The target was a DUF892 family protein from a Bacteroidia bacterium, possibly a single domain of it. The site was a mostly helical surface bearing aliphatic, aromatic and charged side chains, and an 84-residue minibinder lay against it through its first two helices.

Target sequence: MKNQVNPIEELESMVNHFPGVYDSLMSIHNKAIHFLPEMQLDAQLQTDLFFLCEVAKKLKLLEERQRDHAETM

Starting binder sequence: NRKVDKALELIDDYKEEYKALVKLMRSLGISEEDTKAVANLVLRIISSLISLAEKFANGDEKYEKLIQERIDSIPDLEEFFDEN

Co-folded model of the target and the binder:
């Protein structure tokens, strides 16, 4: 039995509280562009951020494959 | 100074991401060497943000202390591998 007050909202809250590392990183990156535009003037920093996002994307794919493998066992 | 506050917030955000990335990579079985390479990338980003925060603080002792607190709170990368 789900939460007595609002079981659908409880399920949605649980799912929304576990964003992947990649999704979290993209959220932070988007905030950074608006919060501190001076970062955009540092070409090395922008290159580092781009590479980090690409690595995190690959890690997300590996995480999903590992979970799919575990679920079939 | 609002820019210092924003830089500090971003430092905290990337600090949490640094910890999450190391834990994820360890859970995936990625080698210590590769894990450290990615983690050092995030630490370099944090270092760039610390430099910006120090620039914005412009010698203000209150903000310098706040920046130092963030630096002190960043877990050393080796702590994730010592299993102490």
């Amino acid at each position: 039995m789900k939460n007595q007050v609002n079981p659908i909202e409880e399920l949605e809250s649980m799912v929304n509280h576990f964003p992947g590392v990649y999704d979290s990183l993209m959220s932070i990156h988007n905030k950074a562009i608006h919060f501190l535009p001076e970062m955009q003037l540092d070409a090395q920093l922008q290159t580092d951020l781009f590479f980090l996002c690409e690595v995190a994307k690959k890690l997300k794919l590996l995480e999903e494959r590992q979970r799919d493998h575990a679920e079939t066992m | 100074n609002r820019k210092v506050d924003k830089a500090l917030e971003l430092i905290d955000d990337y600090k949490e991401e640094y910890k999450a990335l190391v834990k994820l990579m360890r859970s995936l079985g990625i080698s210590e060497e590769d894990t450290k390479a990615v983690a050092n990338l995030v630490l370099r980003i944090i270092s760039s943000l610390i430099s910006l925060a120090e620039k914005f603080a412009n010698g203000d002792e209150k903000y310098e202390k706040l920046i130092q607190e963030r630096i002190d709170s960043i877990p050393d990368l080796e702590e994730f591998f010592d299993e102490n």

All structures and binding changes described here were computed, not observed. Each round altered the template, meaning the best design so far, and was compared with it.

With K6R/E17I introduced in round 1, the predicted affinity of the binder for the target rose. In binder helix 1, Arg6 kept the lysine's contact with target Phe35 and added Leu36. Ile17 gave up the glutamate's hydrogen bond to target Ser24 but still lay against Ser24, Leu25 and Ile28, a largely nonpolar patch that may suit an uncharged side chain. Neither change could be credited alone, and both entered the template.

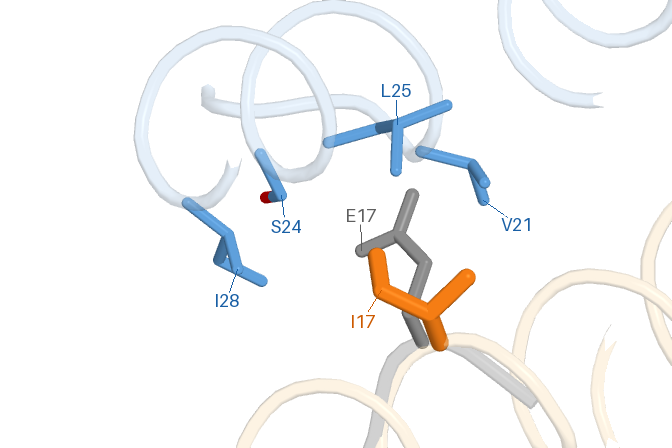
E17I beside target Val21, Ser24, Leu25 and Ile28, with the old side chain gray, the new one orange and target residues blue. These views use one predicted model apiece and draw its polar contacts as dashes; a bond that most other predictions lack is treated as absent in the text.

The binder with F56K, in round 2, was expected to bind less avidly than the template. Phe56 in helix 2 had rested on target Leu36 and Glu38, whereas lysine only grazed Glu38, Met39 and Gln40. The salt bridge from binder Lys3 to target Glu38 also disappeared. Extra positive charge near that glutamate apparently could not replace the ring's packing.

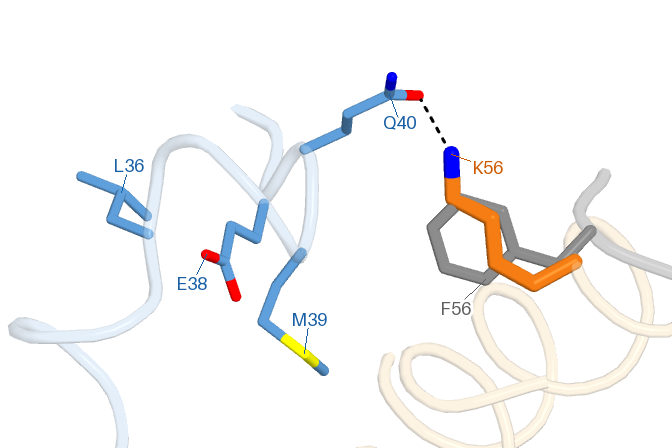
F56K with target Leu36, Glu38, Met39 and Gln40.

Round 3 evaluated I17T, which was predicted to hurt binding. Threonine is branched like isoleucine but smaller and more polar, and it scarcely reached target Leu25 and Ile28. This suggested that binder position 17 benefited from enough nonpolar bulk to cover the patch.

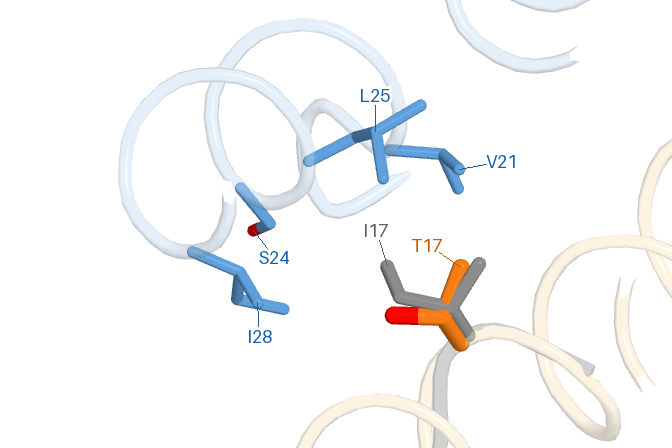
I17T with target Val21, Ser24, Leu25 and Ile28.

With L41H introduced in round 4, computed affinity fell sharply. Leu41 in helix 2 had fitted against target Asp48, Phe51 and Leu52. Histidine kept the Phe51 contact and formed a hydrogen bond to Asp48, but lost Leu52. The new bond probably did not repay the lost packing and the cost of burying a polar ring.

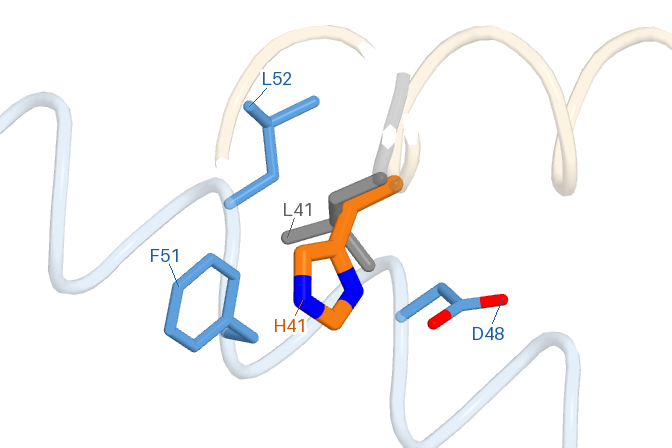
L41H with target Asp48, Phe51 and Leu52.

In round 5, the binder with L24F was predicted to bind less tightly than the template. Leu24 in helix 1 had contacted target Val21; phenylalanine instead met Phe18, Leu59 and Glu63, while binder Leu28 parted from target Leu62. The larger ring may have reached its new partners at the expense of the surrounding fit.

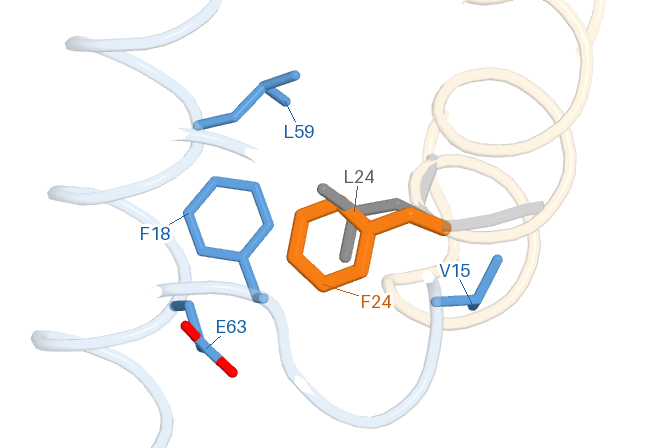
L24F with target Val15, Phe18, Leu59 and Glu63, the old binder superimposed on the new pose.

Binding was evaluated in round 6 for Y14F/M25V, which weakened it in the model. Both helix 1 positions kept their target partners: Leu25, Ile28 and Leu49 for residue 14, and Leu59 for residue 25. Binder Arg6 lost contact with target Leu36, but the contacts did not reveal whether the missing hydroxyl or the shorter, branched valine was responsible.

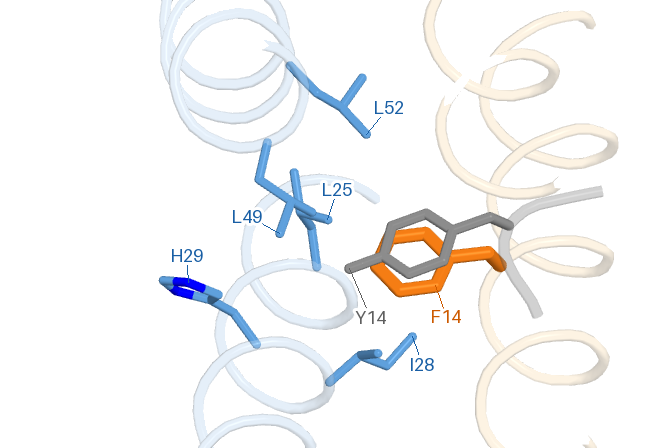
Y14F with target Leu25, Ile28, His29, Leu49 and Leu52.

With K3I introduced in round 7, predicted affinity fell. Lys3, near the start of helix 1, had lain along target Glu38 and paired with its charge. Isoleucine could form no salt bridge and only brushed Glu38 and Met39. Binder Arg6 and Leu10 also lost target Leu36, and binder Leu49 lost target Met39, suggesting that this end of the interface had loosened.

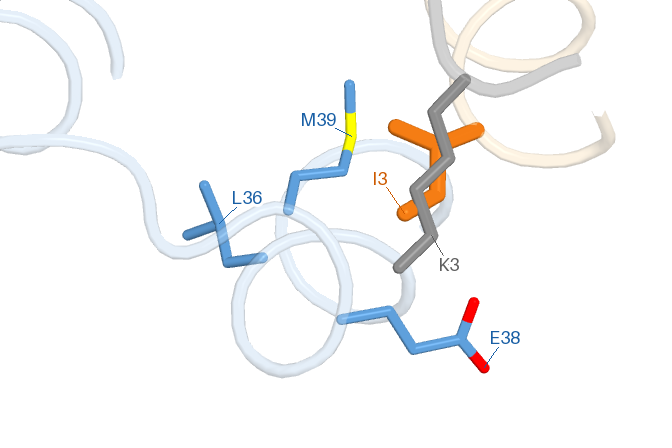
K3I with target Leu36, Glu38 and Met39.

The binder with L49K, in round 8, was expected to bind far less avidly than the template. Its Leu49, in helix 2, had made a nonpolar contact with target Met39. The variant could not be placed reliably on the target, so its contacts were unknown, although burying a charge there would plausibly be costly.

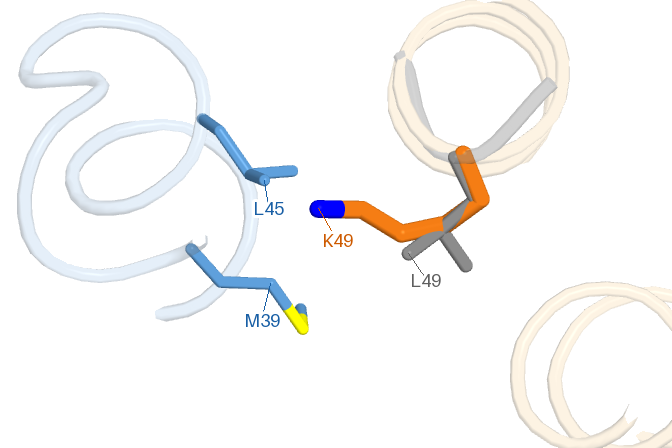
L49K with target Met39 and Leu45, the variant superimposed on the earlier design's pose.

Round 9 evaluated R6W, which was predicted to help binding. Arginine had touched target Phe35 and Leu36, whereas tryptophan lay against Lys31 and Phe35. Binder Glu9 and Leu10 ceased to contact that phenylalanine, and binder Lys3 gained target Leu36. The broad indole probably offered a good surface to both the aromatic ring and the aliphatic stem of target Lys31. Trp6 was carried forward.

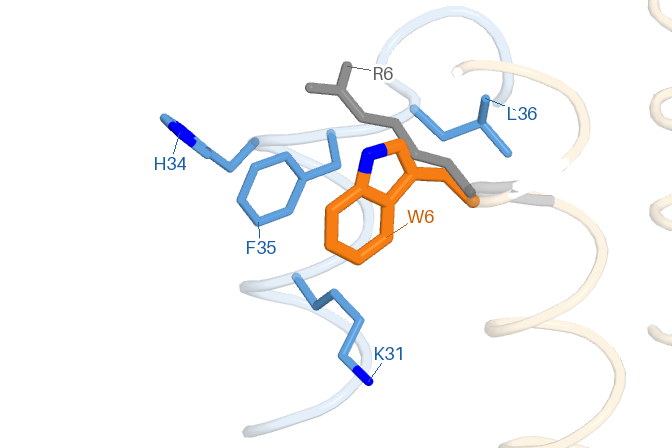
R6W with target Lys31, His34, Phe35 and Leu36.

With I30L introduced in round 10, modelled affinity held about steady. This binder loop residue only skimmed target Leu59 as isoleucine, and Leu59 and Leu62 as leucine. Exchanging similar side chains at the rim seemed to matter little, and the template kept Ile30.

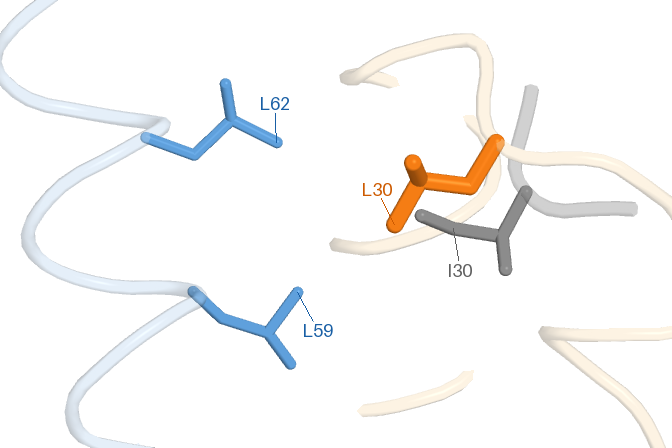
I30L with target Leu59 and Leu62.

In round 11, the binder with V38W was predicted to bind much more weakly than the template. Val38 in helix 2 had sat against target Val55. No dependable arrangement of the complex emerged with tryptophan, perhaps because a space suited to valine could not hold an indole.

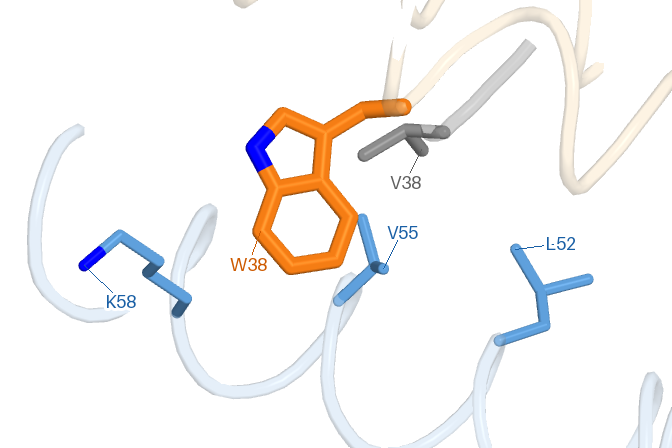
V38W with target Leu52, Val55 and Lys58.

Binding was evaluated in round 12 for L10G, which severely impaired it in the model. Leu10 in helix 1 had nestled among target Lys31, Ala32 and Leu36, and the variant's placement was too uncertain to assign contacts. Glycine removes the side chain and tends to destabilize helices, and either effect could have contributed.

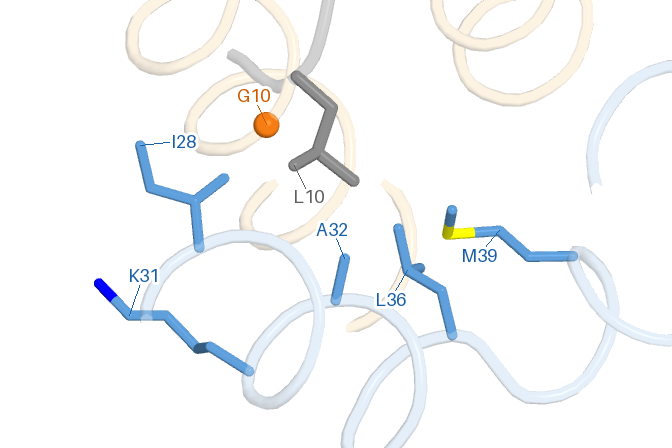
L10G with target Ile28, Lys31, Ala32, Leu36 and Met39.

With L21N introduced in round 13, predicted affinity rose. Leu21 in helix 1 had pressed against target Val21, whereas the polar asparagine made only glancing contact with Val21 and Leu59. No new hydrogen bond to the target appeared, and the contacts did not explain the gain. Asn21 joined Trp6 and Ile17 in the template.

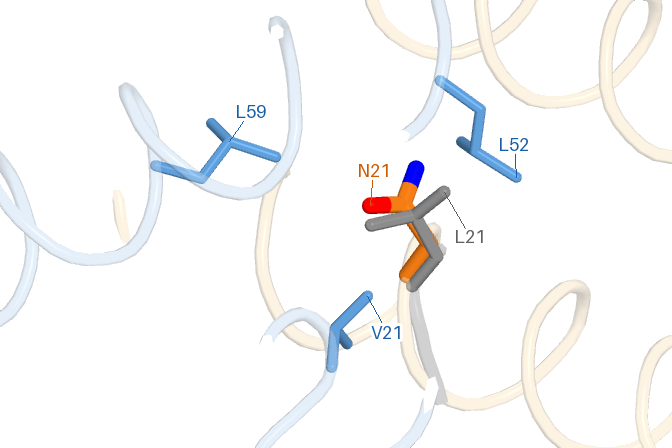
L21N with target Val21, Leu52 and Leu59.

The binder with K3V, in round 14, was expected to bind far less avidly than the template. Valine lost the salt bridge to target Glu38 and hardly reached Leu36, from which binder Phe56 also withdrew. As with isoleucine earlier, a branched nonpolar residue seemed to lack the reach and charge that lysine supplied.

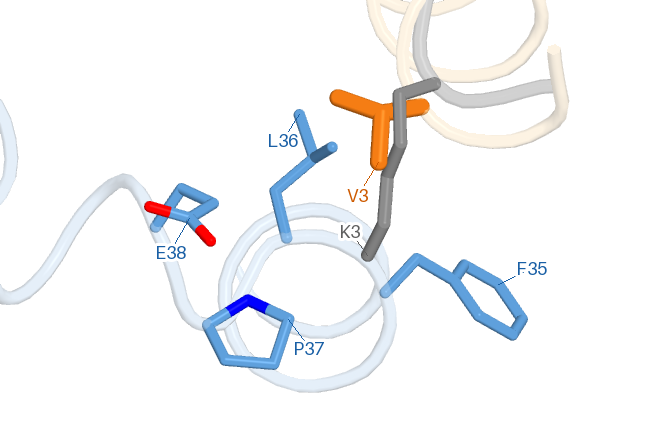
K3V with target Phe35, Leu36, Pro37 and Glu38.

Round 15 evaluated W6K, which was predicted to hurt binding greatly. The restored starting lysine touched target Phe35 and Leu36 but not Lys31, against which binder Glu9 and Leu10 also stopped packing. A narrow, flexible cation was probably a poor substitute for the indole, especially near another lysine.

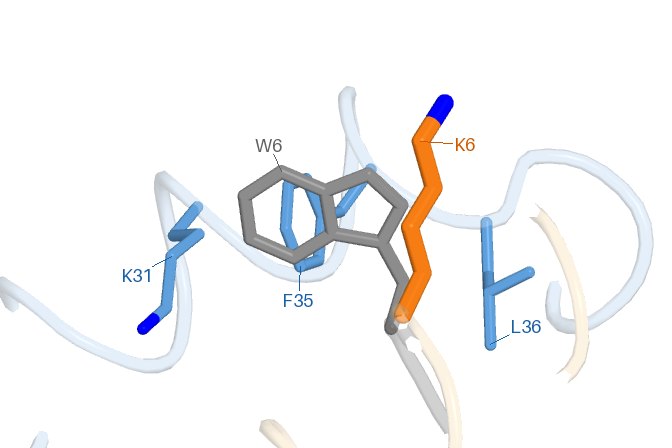
W6K with target Lys31, Phe35 and Leu36.

With W6I introduced in round 16, computed affinity dropped steeply. Isoleucine retained target Phe35 and met Met39, but did not extend to Lys31. Hydrophobicity alone thus appeared insufficient at binder position 6, pointing to the size and flatness of tryptophan.

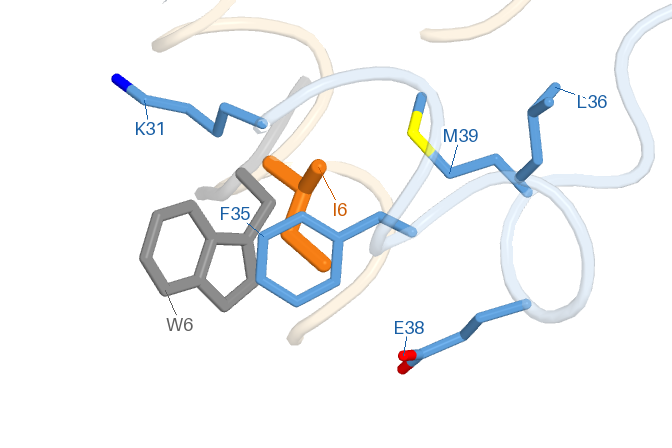
W6I with target Lys31, Phe35, Leu36, Glu38 and Met39.

In round 17, the binder with W6E was predicted to bind far less tightly than the template. Glutamate might in principle have paired with target Lys31, but it contacted only Phe35, and binder Lys3 and Leu52 both lost target Leu36. Aromatic surface had apparently been surrendered with no salt bridge in return.

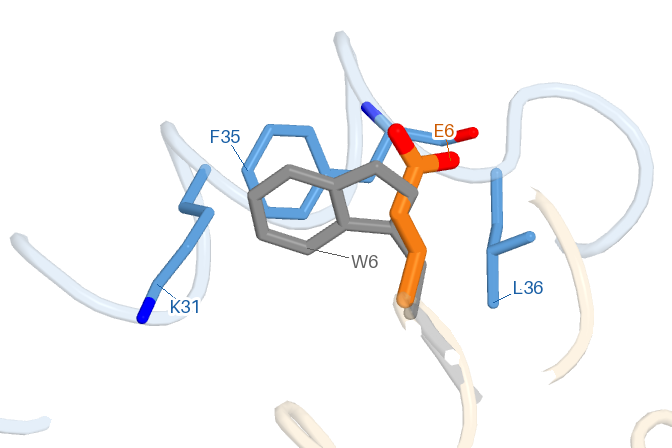
W6E with target Lys31, Phe35 and Leu36.

Binding was evaluated in round 18 for L10A/L28A, which greatly weakened it in the model. Binder Leu10 had engaged target Lys31, Ala32 and Leu36, while Leu28, at the far end of helix 1, had engaged target Leu59, Leu62, Glu63 and Gln66. The alanines kept only faint contacts, with Ala32 and Leu36 and with Gln66, respectively. Lost packing was the likely cause, though the two contributions could not be separated.

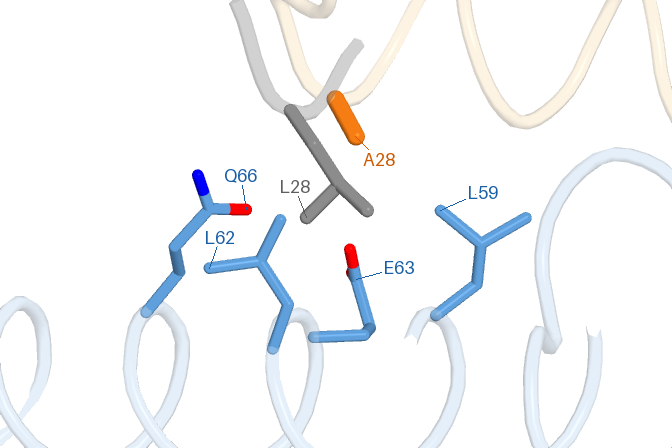
L28A with target Leu59, Leu62, Glu63 and Gln66.

With W6R introduced in round 19, predicted affinity fell. Arginine lay against target Phe35 and donated a hydrogen bond to its backbone, but lost Lys31. That bond and the flat guanidinium group may explain why the penalty was smaller than for lysine, isoleucine or glutamate. The template kept Trp6.

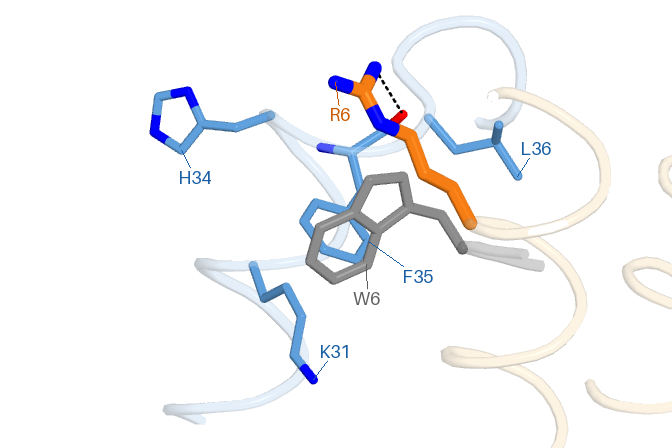
W6R with target Lys31, His34, Phe35 and Leu36.

The best design overall was the template from round 13. It carried K6W/E17I/L21N relative to the starting binder and was predicted to bind far better, with a confidently modelled interface.

Final binder sequence: NRKVDWALELIDDYKEIYKANVKLMRSLGISEEDTKAVANLVLRIISSLISLAEKFANGDEKYEKLIQERIDSIPDLEEFFDEN

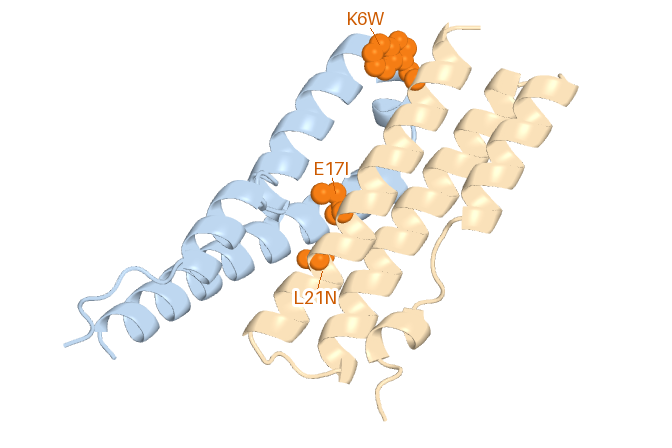
The final complex, with the target pale blue, the binder pale orange and side chains that differ from the start shown as orange spheres.

Taken together, the predictions favored a closely fitted nonpolar face on two helices, flanked by complementary charges. On binder helix 1, they favored a long cation at position 3 for target Glu38, tryptophan at 6 across target Lys31 and Phe35, leucine at 10 beside target Ala32 and Leu36, and isoleucine at 17 over target Leu25 and Ile28. Asparagine was preferred to leucine at 21 for reasons that remained unclear. Binder Tyr14, Met25 and Leu28 seemed worth keeping, although each was changed only as part of a pair.

On binder helix 2, the predictions favored a compact valine at 38 against target Val55, leucine at 41 against target Phe51 and Leu52, leucine at 49 against target Met39, and phenylalanine at 56 against target Leu36 and Glu38. The modelled interface also included the packing of binder Ile45 and salt bridges from binder Glu9 and Asp13 to target Lys31 and from binder Arg44 to target Asp48, none of them tested directly. The predictions argued against polar or charged replacements at binder positions 17, 41, 49 and 56, bulky rings at 24 and 38, branched nonpolar residues at 3, and smaller side chains at 6 and 10.